Designing a nanobody against a Bacteroidota toxin

The target is a toxin from Bacteroidota, possibly a single domain of it: MAKYRLSNTAKEDLIRIHHYGVQKFGLQQADEYFETFFEYFEVIARRPYSFEAVDFIKKGYRRFVCGSDSIYYKVNEQTVDIMAIVGQQDLKNKL

The starting nanobody, numbered sequentially rather than by an antibody scheme: QVQLVESGGGLVQPGRSLRLSCAASGYISDDDFMAWYRQAPGKQRELVASIFGGTIAAYADSVKGRFTISRDNGKNTVYLQMNSLKPEDTAVYYCNVVLKGYWGQGTQVTVSS

Structure prediction before any mutation:
Amino acid sequence: MAKYRLSNTAKEDLIRIHHYGVQKFGLQQADEYFETFFEYFEVIARRPYSFEAVDFIKKGYRRFVCGSDSIYYKVNEQTVDIMAIVGQQDLKNKL
Amino acid sequence: QVQLVESGGGLVQPGRSLRLSCAASGYISDDDFMAWYRQAPGKQRELVASIFGGTIAAYADSVKGRFTISRDNGKNTVYLQMNSLKPEDTAVYYCNVVLKGYWGQGTQVTVSS
């Protein structure tokens, strides 16, 4: 089974994205998008080196692009740490 | 399989408080995303408050500062503390485990003088 952990920052990002999604697109679409992130976390955990390294943004980080949001993560020996989920406009302020 | 039971609703006067409870009959992970929704007659269900990982909470703007969502360690229970209640808060309140699609039957909250 693939292993990943969510940082507190990533959890905060997820809950914020879901609240926005409910207001903007409605409950069903927000729930479906939220579920999709967890599918991507599993993909990342199974193939942690398959996605872009972004050391130029922050040392040791990799990025998986998901719609208008990006998942930033680090690879540990046994797990993947999901560090943040940001929209492109938020990148400069978040990292 | 998880079953959710909401309780704590009732008829109260404006400005008063209620505390809603959502008891789960099965295992709920610390990482489960849980939320309170409400639905007034003739309106769509709206998100009121949510909690992720037991400590990270978010609130609708209409309830921010008045409502507090919390989760009880070891009791498998999520709470919604509703202070300074307004007639606009009148609705059936539902709790939900978002990723698992579990819903309770709801508890009625009526705020009227």

All structures and binding changes here are computed predictions, not laboratory measurements.

1. What happens when the binder takes two swaps, phenylalanine 33 to methionine in CDR1 and alanine 58 to leucine in CDR2? Predicted affinity increases greatly, and this becomes the running best. Met33 keeps the ring's contacts with target Ile15, His18 and Phe34, while Leu58 adds target Arg16 to alanine's Ile15 and His19. The longer leucine may cover this helix better, though the round cannot separate the two swaps.

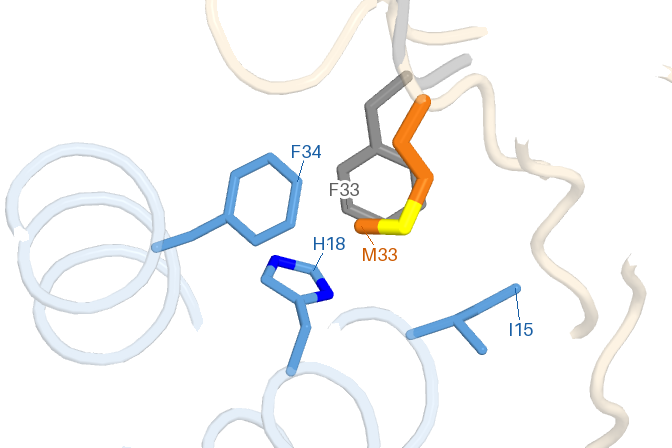
Phenylalanine 33 to methionine, with the old side chain gray, the new one orange, and target Ile15, His18 and Phe34 blue. The close-ups each come from a single predicted structure, whose polar contacts are dashed; only those that persist from model to model count as bonds in the text.

2. How do phenylalanine 52 to glycine and isoleucine 56 to valine fare in CDR2? The design greatly underperforms the running best in silico. Phe52 lay against target Lys11, Leu14, Ile15 and Phe34, and Ile56 against Asn8, Lys11 and Glu12. The model cannot place the variant reliably, perhaps because so much nonpolar surface is gone.

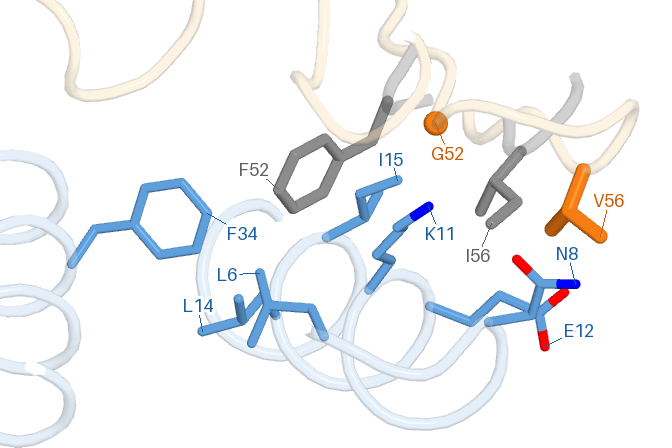
Phenylalanine 52 to glycine and isoleucine 56 to valine, near target Asn8, Lys11, Leu14 and Phe34.

3. What does leucine 58 to aspartate do? The binder is predicted to bind more weakly. Asp58 still meets target Ile15 and gains a hydrogen bond to His19, but loses Arg16 despite their opposite charges. Nonpolar coverage seems worth more here than that bond.

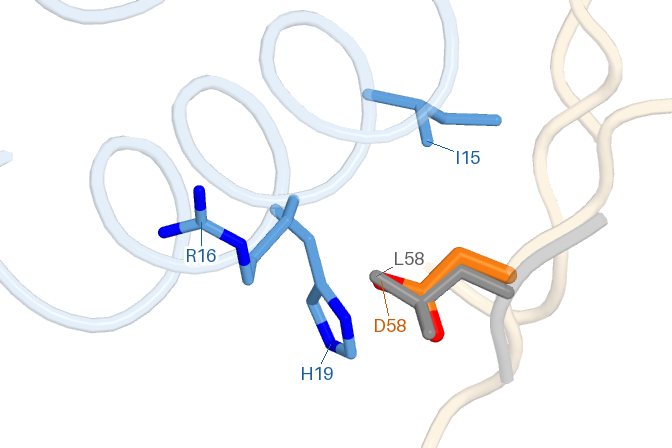
Leucine 58 to aspartate, beside target Ile15, Arg16 and His19.

4. What about aspartate 31 to tryptophan in CDR1? Predicted affinity decreases. A salt bridge to target Lys11 gives way to contacts with Arg5, Leu6 and Phe38, which apparently do not repay the lost charge pair.

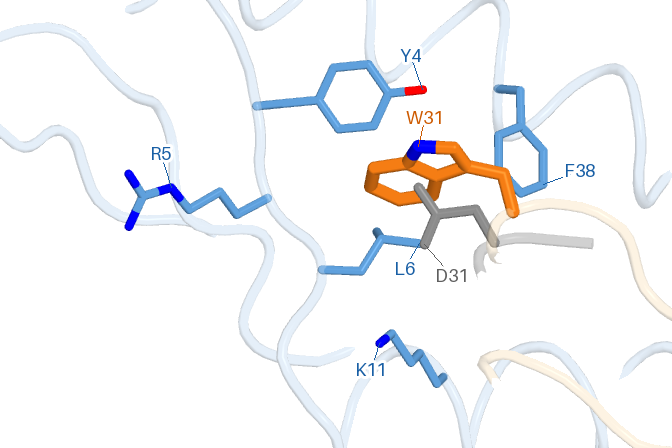
Aspartate 31 to tryptophan, near target Arg5, Leu6, Lys11 and Phe38.

5. How does serine 50 to aspartate in CDR2 turn out? By the model, the design is far less likely to bind. Ser50 touched target Ile15; Asp50 does too, and also hydrogen-bonds to His19. The cost may lie in burying a charge beside a nonpolar side chain.

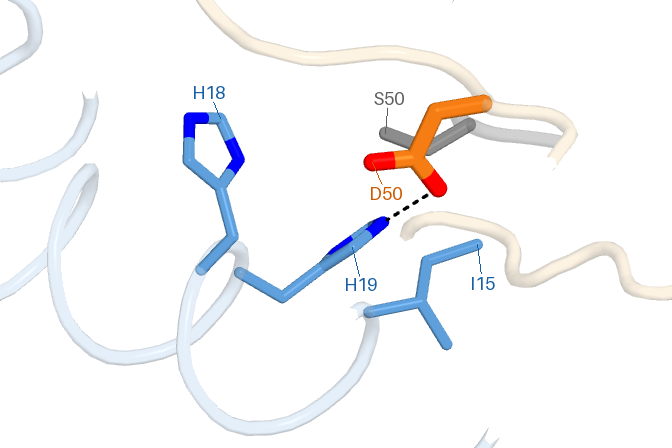
Serine 50 to aspartate, beside target Ile15, His18 and His19.

6. What follows from isoleucine 56 to lysine with tyrosine 59 to phenylalanine, both in CDR2? The pair underperforms in silico. Lys56 contacts target Glu12, with a backbone hydrogen bond, but gives up Asn8 and Lys11, which binder Thr55 now meets. Either ring at 59 only grazes target His19, so the lysine is the likelier cause.

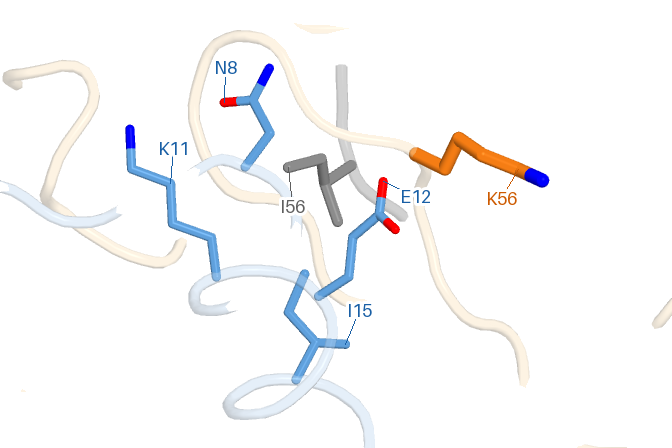
Isoleucine 56 to lysine, near target Asn8, Lys11 and Glu12.

7. What if serine 50 goes to arginine and leucine 58 to tyrosine? Predicted affinity decreases sharply. Both old residues touched target Ile15, and Leu58 also reached Arg16 and His19. No dependable arrangement emerges for the variant; two larger side chains may crowd this stretch of helix.

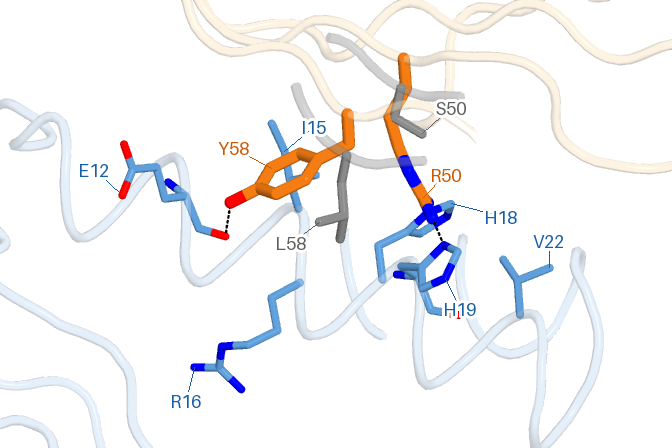
Serine 50 to arginine and leucine 58 to tyrosine, near target Ile15, Arg16 and His19.

8. And isoleucine 56 to tyrosine together with leucine 58 to aspartate? This design is predicted to bind far more weakly. Tyr56 hydrogen-bonds to target Asn8 but loses Lys11, and Asp58 again trades Arg16 for a bond to His19. The aspartate alone cost less, suggesting that tyrosine adds to the damage.

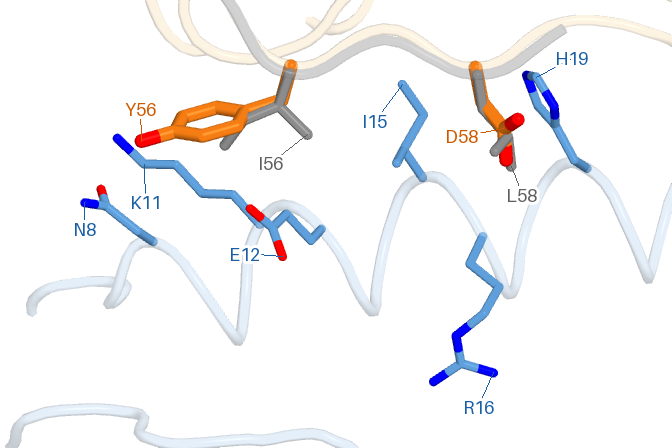
Isoleucine 56 to tyrosine and leucine 58 to aspartate, near target Asn8, Lys11, Arg16 and His19.

9. What comes of methionine 33 to tryptophan and phenylalanine 52 to tyrosine? They underperform by a wide margin in silico. Trp33 adds target Leu14, but Tyr52 leaves Leu14, Ile15 and Phe34, touching only Leu6 and Lys11. The enlarged side chains may compete for one hydrophobic patch.

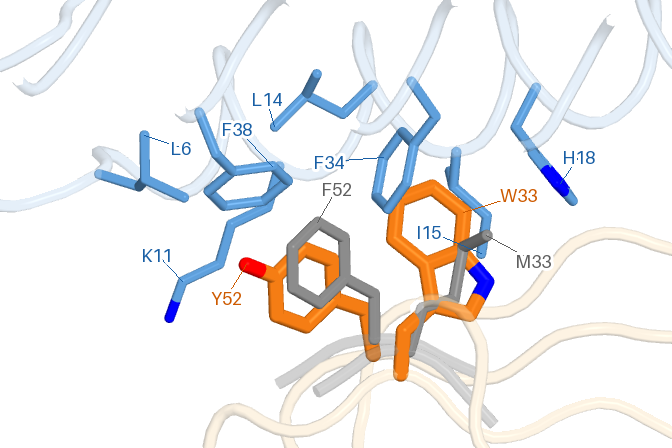
Methionine 33 to tryptophan and phenylalanine 52 to tyrosine, near target Leu14, Ile15 and Phe34.

10. How does phenylalanine 52 to isoleucine fare? It is predicted to bind more tightly and becomes the running best. Ile52 keeps target Lys11, Leu14, Ile15 and Phe34. Meanwhile, binder Asp31 gains target Leu6 and Phe38, and binder Val98 reaches the target's own Asp31. A smaller, still hydrophobic side chain may let neighboring loops settle closer.

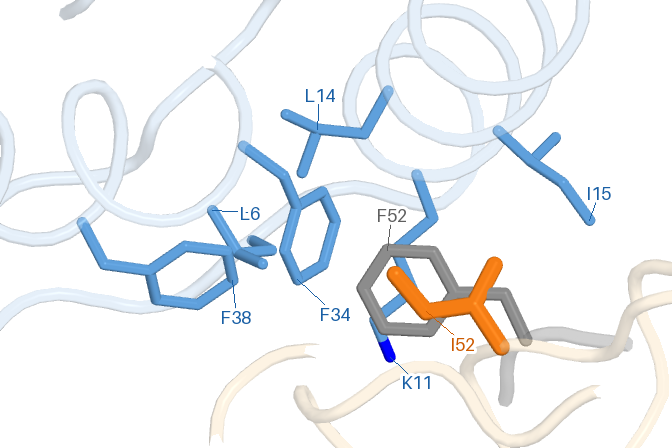
Phenylalanine 52 to isoleucine, beside target Lys11, Leu14, Ile15 and Phe34.

11. What does isoleucine 56 to phenylalanine do? Predicted affinity decreases steeply. Phe56 meets the same target Asn8, Lys11 and Glu12, but binder Ile52 loses target Phe34. The ring may nudge CDR2 out of position.

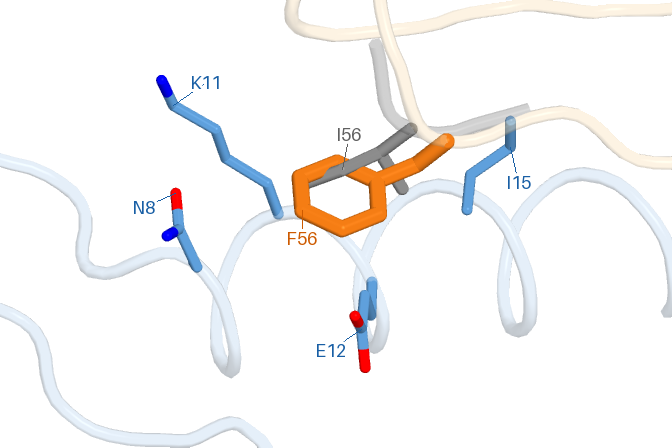
Isoleucine 56 to phenylalanine, beside target Asn8, Lys11 and Glu12.

12. What about valine 98 to asparagine in CDR3? The model finds binding far less likely. Val98 touched target His18, Asp31 and Phe34, whereas Asn98 keeps only Phe34. Binder Met33 also loses target Ile15, and Ile52 loses Leu14 and Phe34, so a polar amide here seems to loosen the wider hydrophobic cluster.

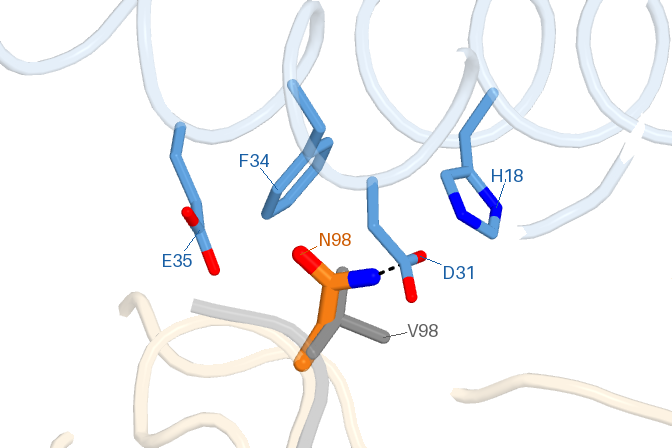
Valine 98 to asparagine, near target His18, Asp31 and Phe34.

13. How do methionine 33 to phenylalanine and isoleucine 56 to phenylalanine behave together? The design greatly underperforms in silico. Position 33 keeps its partners, Phe56 exchanges target Asn8 for Ile15, and binder Ile52 loses target Leu14. Phe56 alone was already very costly, so this round says little about Phe33.

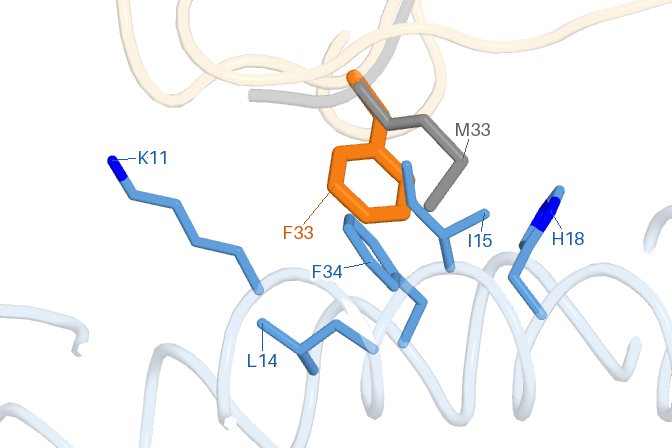
Methionine 33 to phenylalanine, near target Ile15, His18 and Phe34.

14. What happens with tyrosine 59 to glutamate? The binder is predicted to bind much more weakly. Both residues merely brush target His19, so direct contacts do not explain it. Binder Ile52 loses target Leu14 and Phe34, and Val98 loses target Asp31, hinting at an indirect shift.

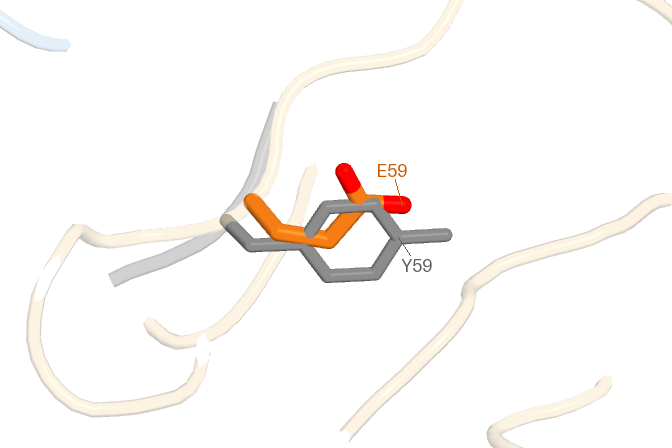
Tyrosine 59 to glutamate, with no target residue near enough to draw.

15. What comes of aspartate 31 to tyrosine and methionine 33 to isoleucine? Predicted affinity increases, and both CDR1 swaps enter the running best. Tyr31 keeps target Leu6 and Phe38, adds Tyr4, Arg5 and Lys11, and hydrogen-bonds to the Leu6 backbone. Ile33 retains target Ile15, His18 and Phe34, although binder Ile52 loses Phe34. Tyrosine's hold on the target strand, with a bond that tryptophan lacked, may explain the gain, but neither swap is tested alone.

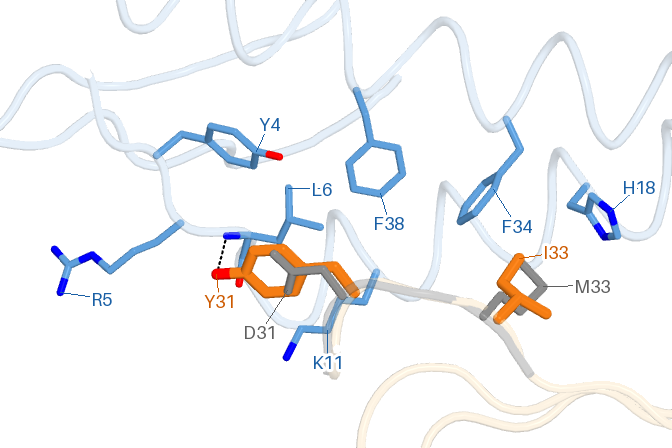
Aspartate 31 to tyrosine and methionine 33 to isoleucine, near target Tyr4, Leu6, His18, Phe34 and Phe38.

16. What does leucine 58 to isoleucine do? Predicted affinity is essentially unchanged, and the running best keeps Leu58. Both isomers contact target Ile15, Arg16 and His19, so the branching seems to matter little.

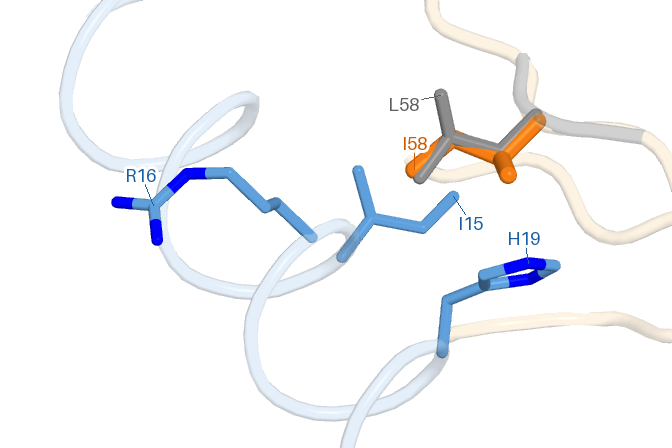
Leucine 58 to isoleucine, beside target Ile15, Arg16 and His19.

The best design overall comes from round 15. It carries Tyr31, Ile33, Ile52 and Leu58, has a confidently modelled interface, and is predicted to bind far more tightly than the starting nanobody.

Its sequence: QVQLVESGGGLVQPGRSLRLSCAASGYISDYDIMAWYRQAPGKQRELVASIIGGTIALYADSVKGRFTISRDNGKNTVYLQMNSLKPEDTAVYYCNVVLKGYWGQGTQVTVSS

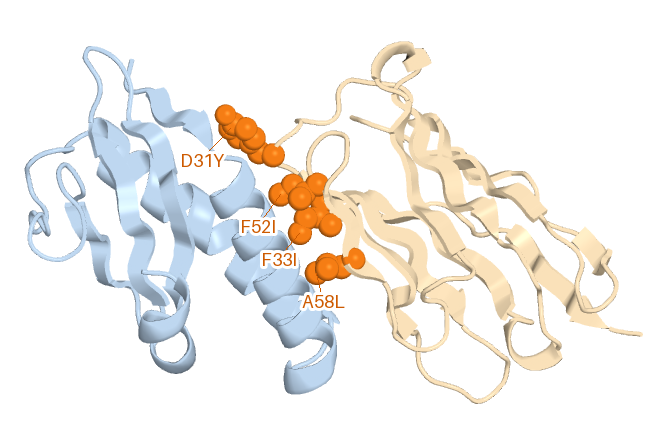
The final complex, with the target pale blue, the binder pale orange and the side chains that differ from the start as orange spheres.

The predictions favor a binder that lays medium-sized aliphatic side chains against the target's helices. Binder Ile33, Ile52 and Val98 together cover the patch around target Leu14, Ile15, His18 and Phe34. Position 56 does best with isoleucine, position 58 with leucine or isoleucine, and position 50 with its small, neutral serine. At the target's strand, the favored design has tyrosine at 31, tested only alongside Ile33. Binder Leu99 and framework residues Tyr37, Leu47 and Trp103 also line the modelled interface, but their preferences are untested.

The predictions argue against aspartate at binder positions 50 and 58, glutamate at 59, asparagine at 98, tryptophan at 31 and aromatic rings at 56. They also disfavor enlarging 33 and 52 together, enlarging 50 and 58 together, or trimming both 52 and 56. Along the helices, they favor keeping a close nonpolar fit over gaining a hydrogen bond.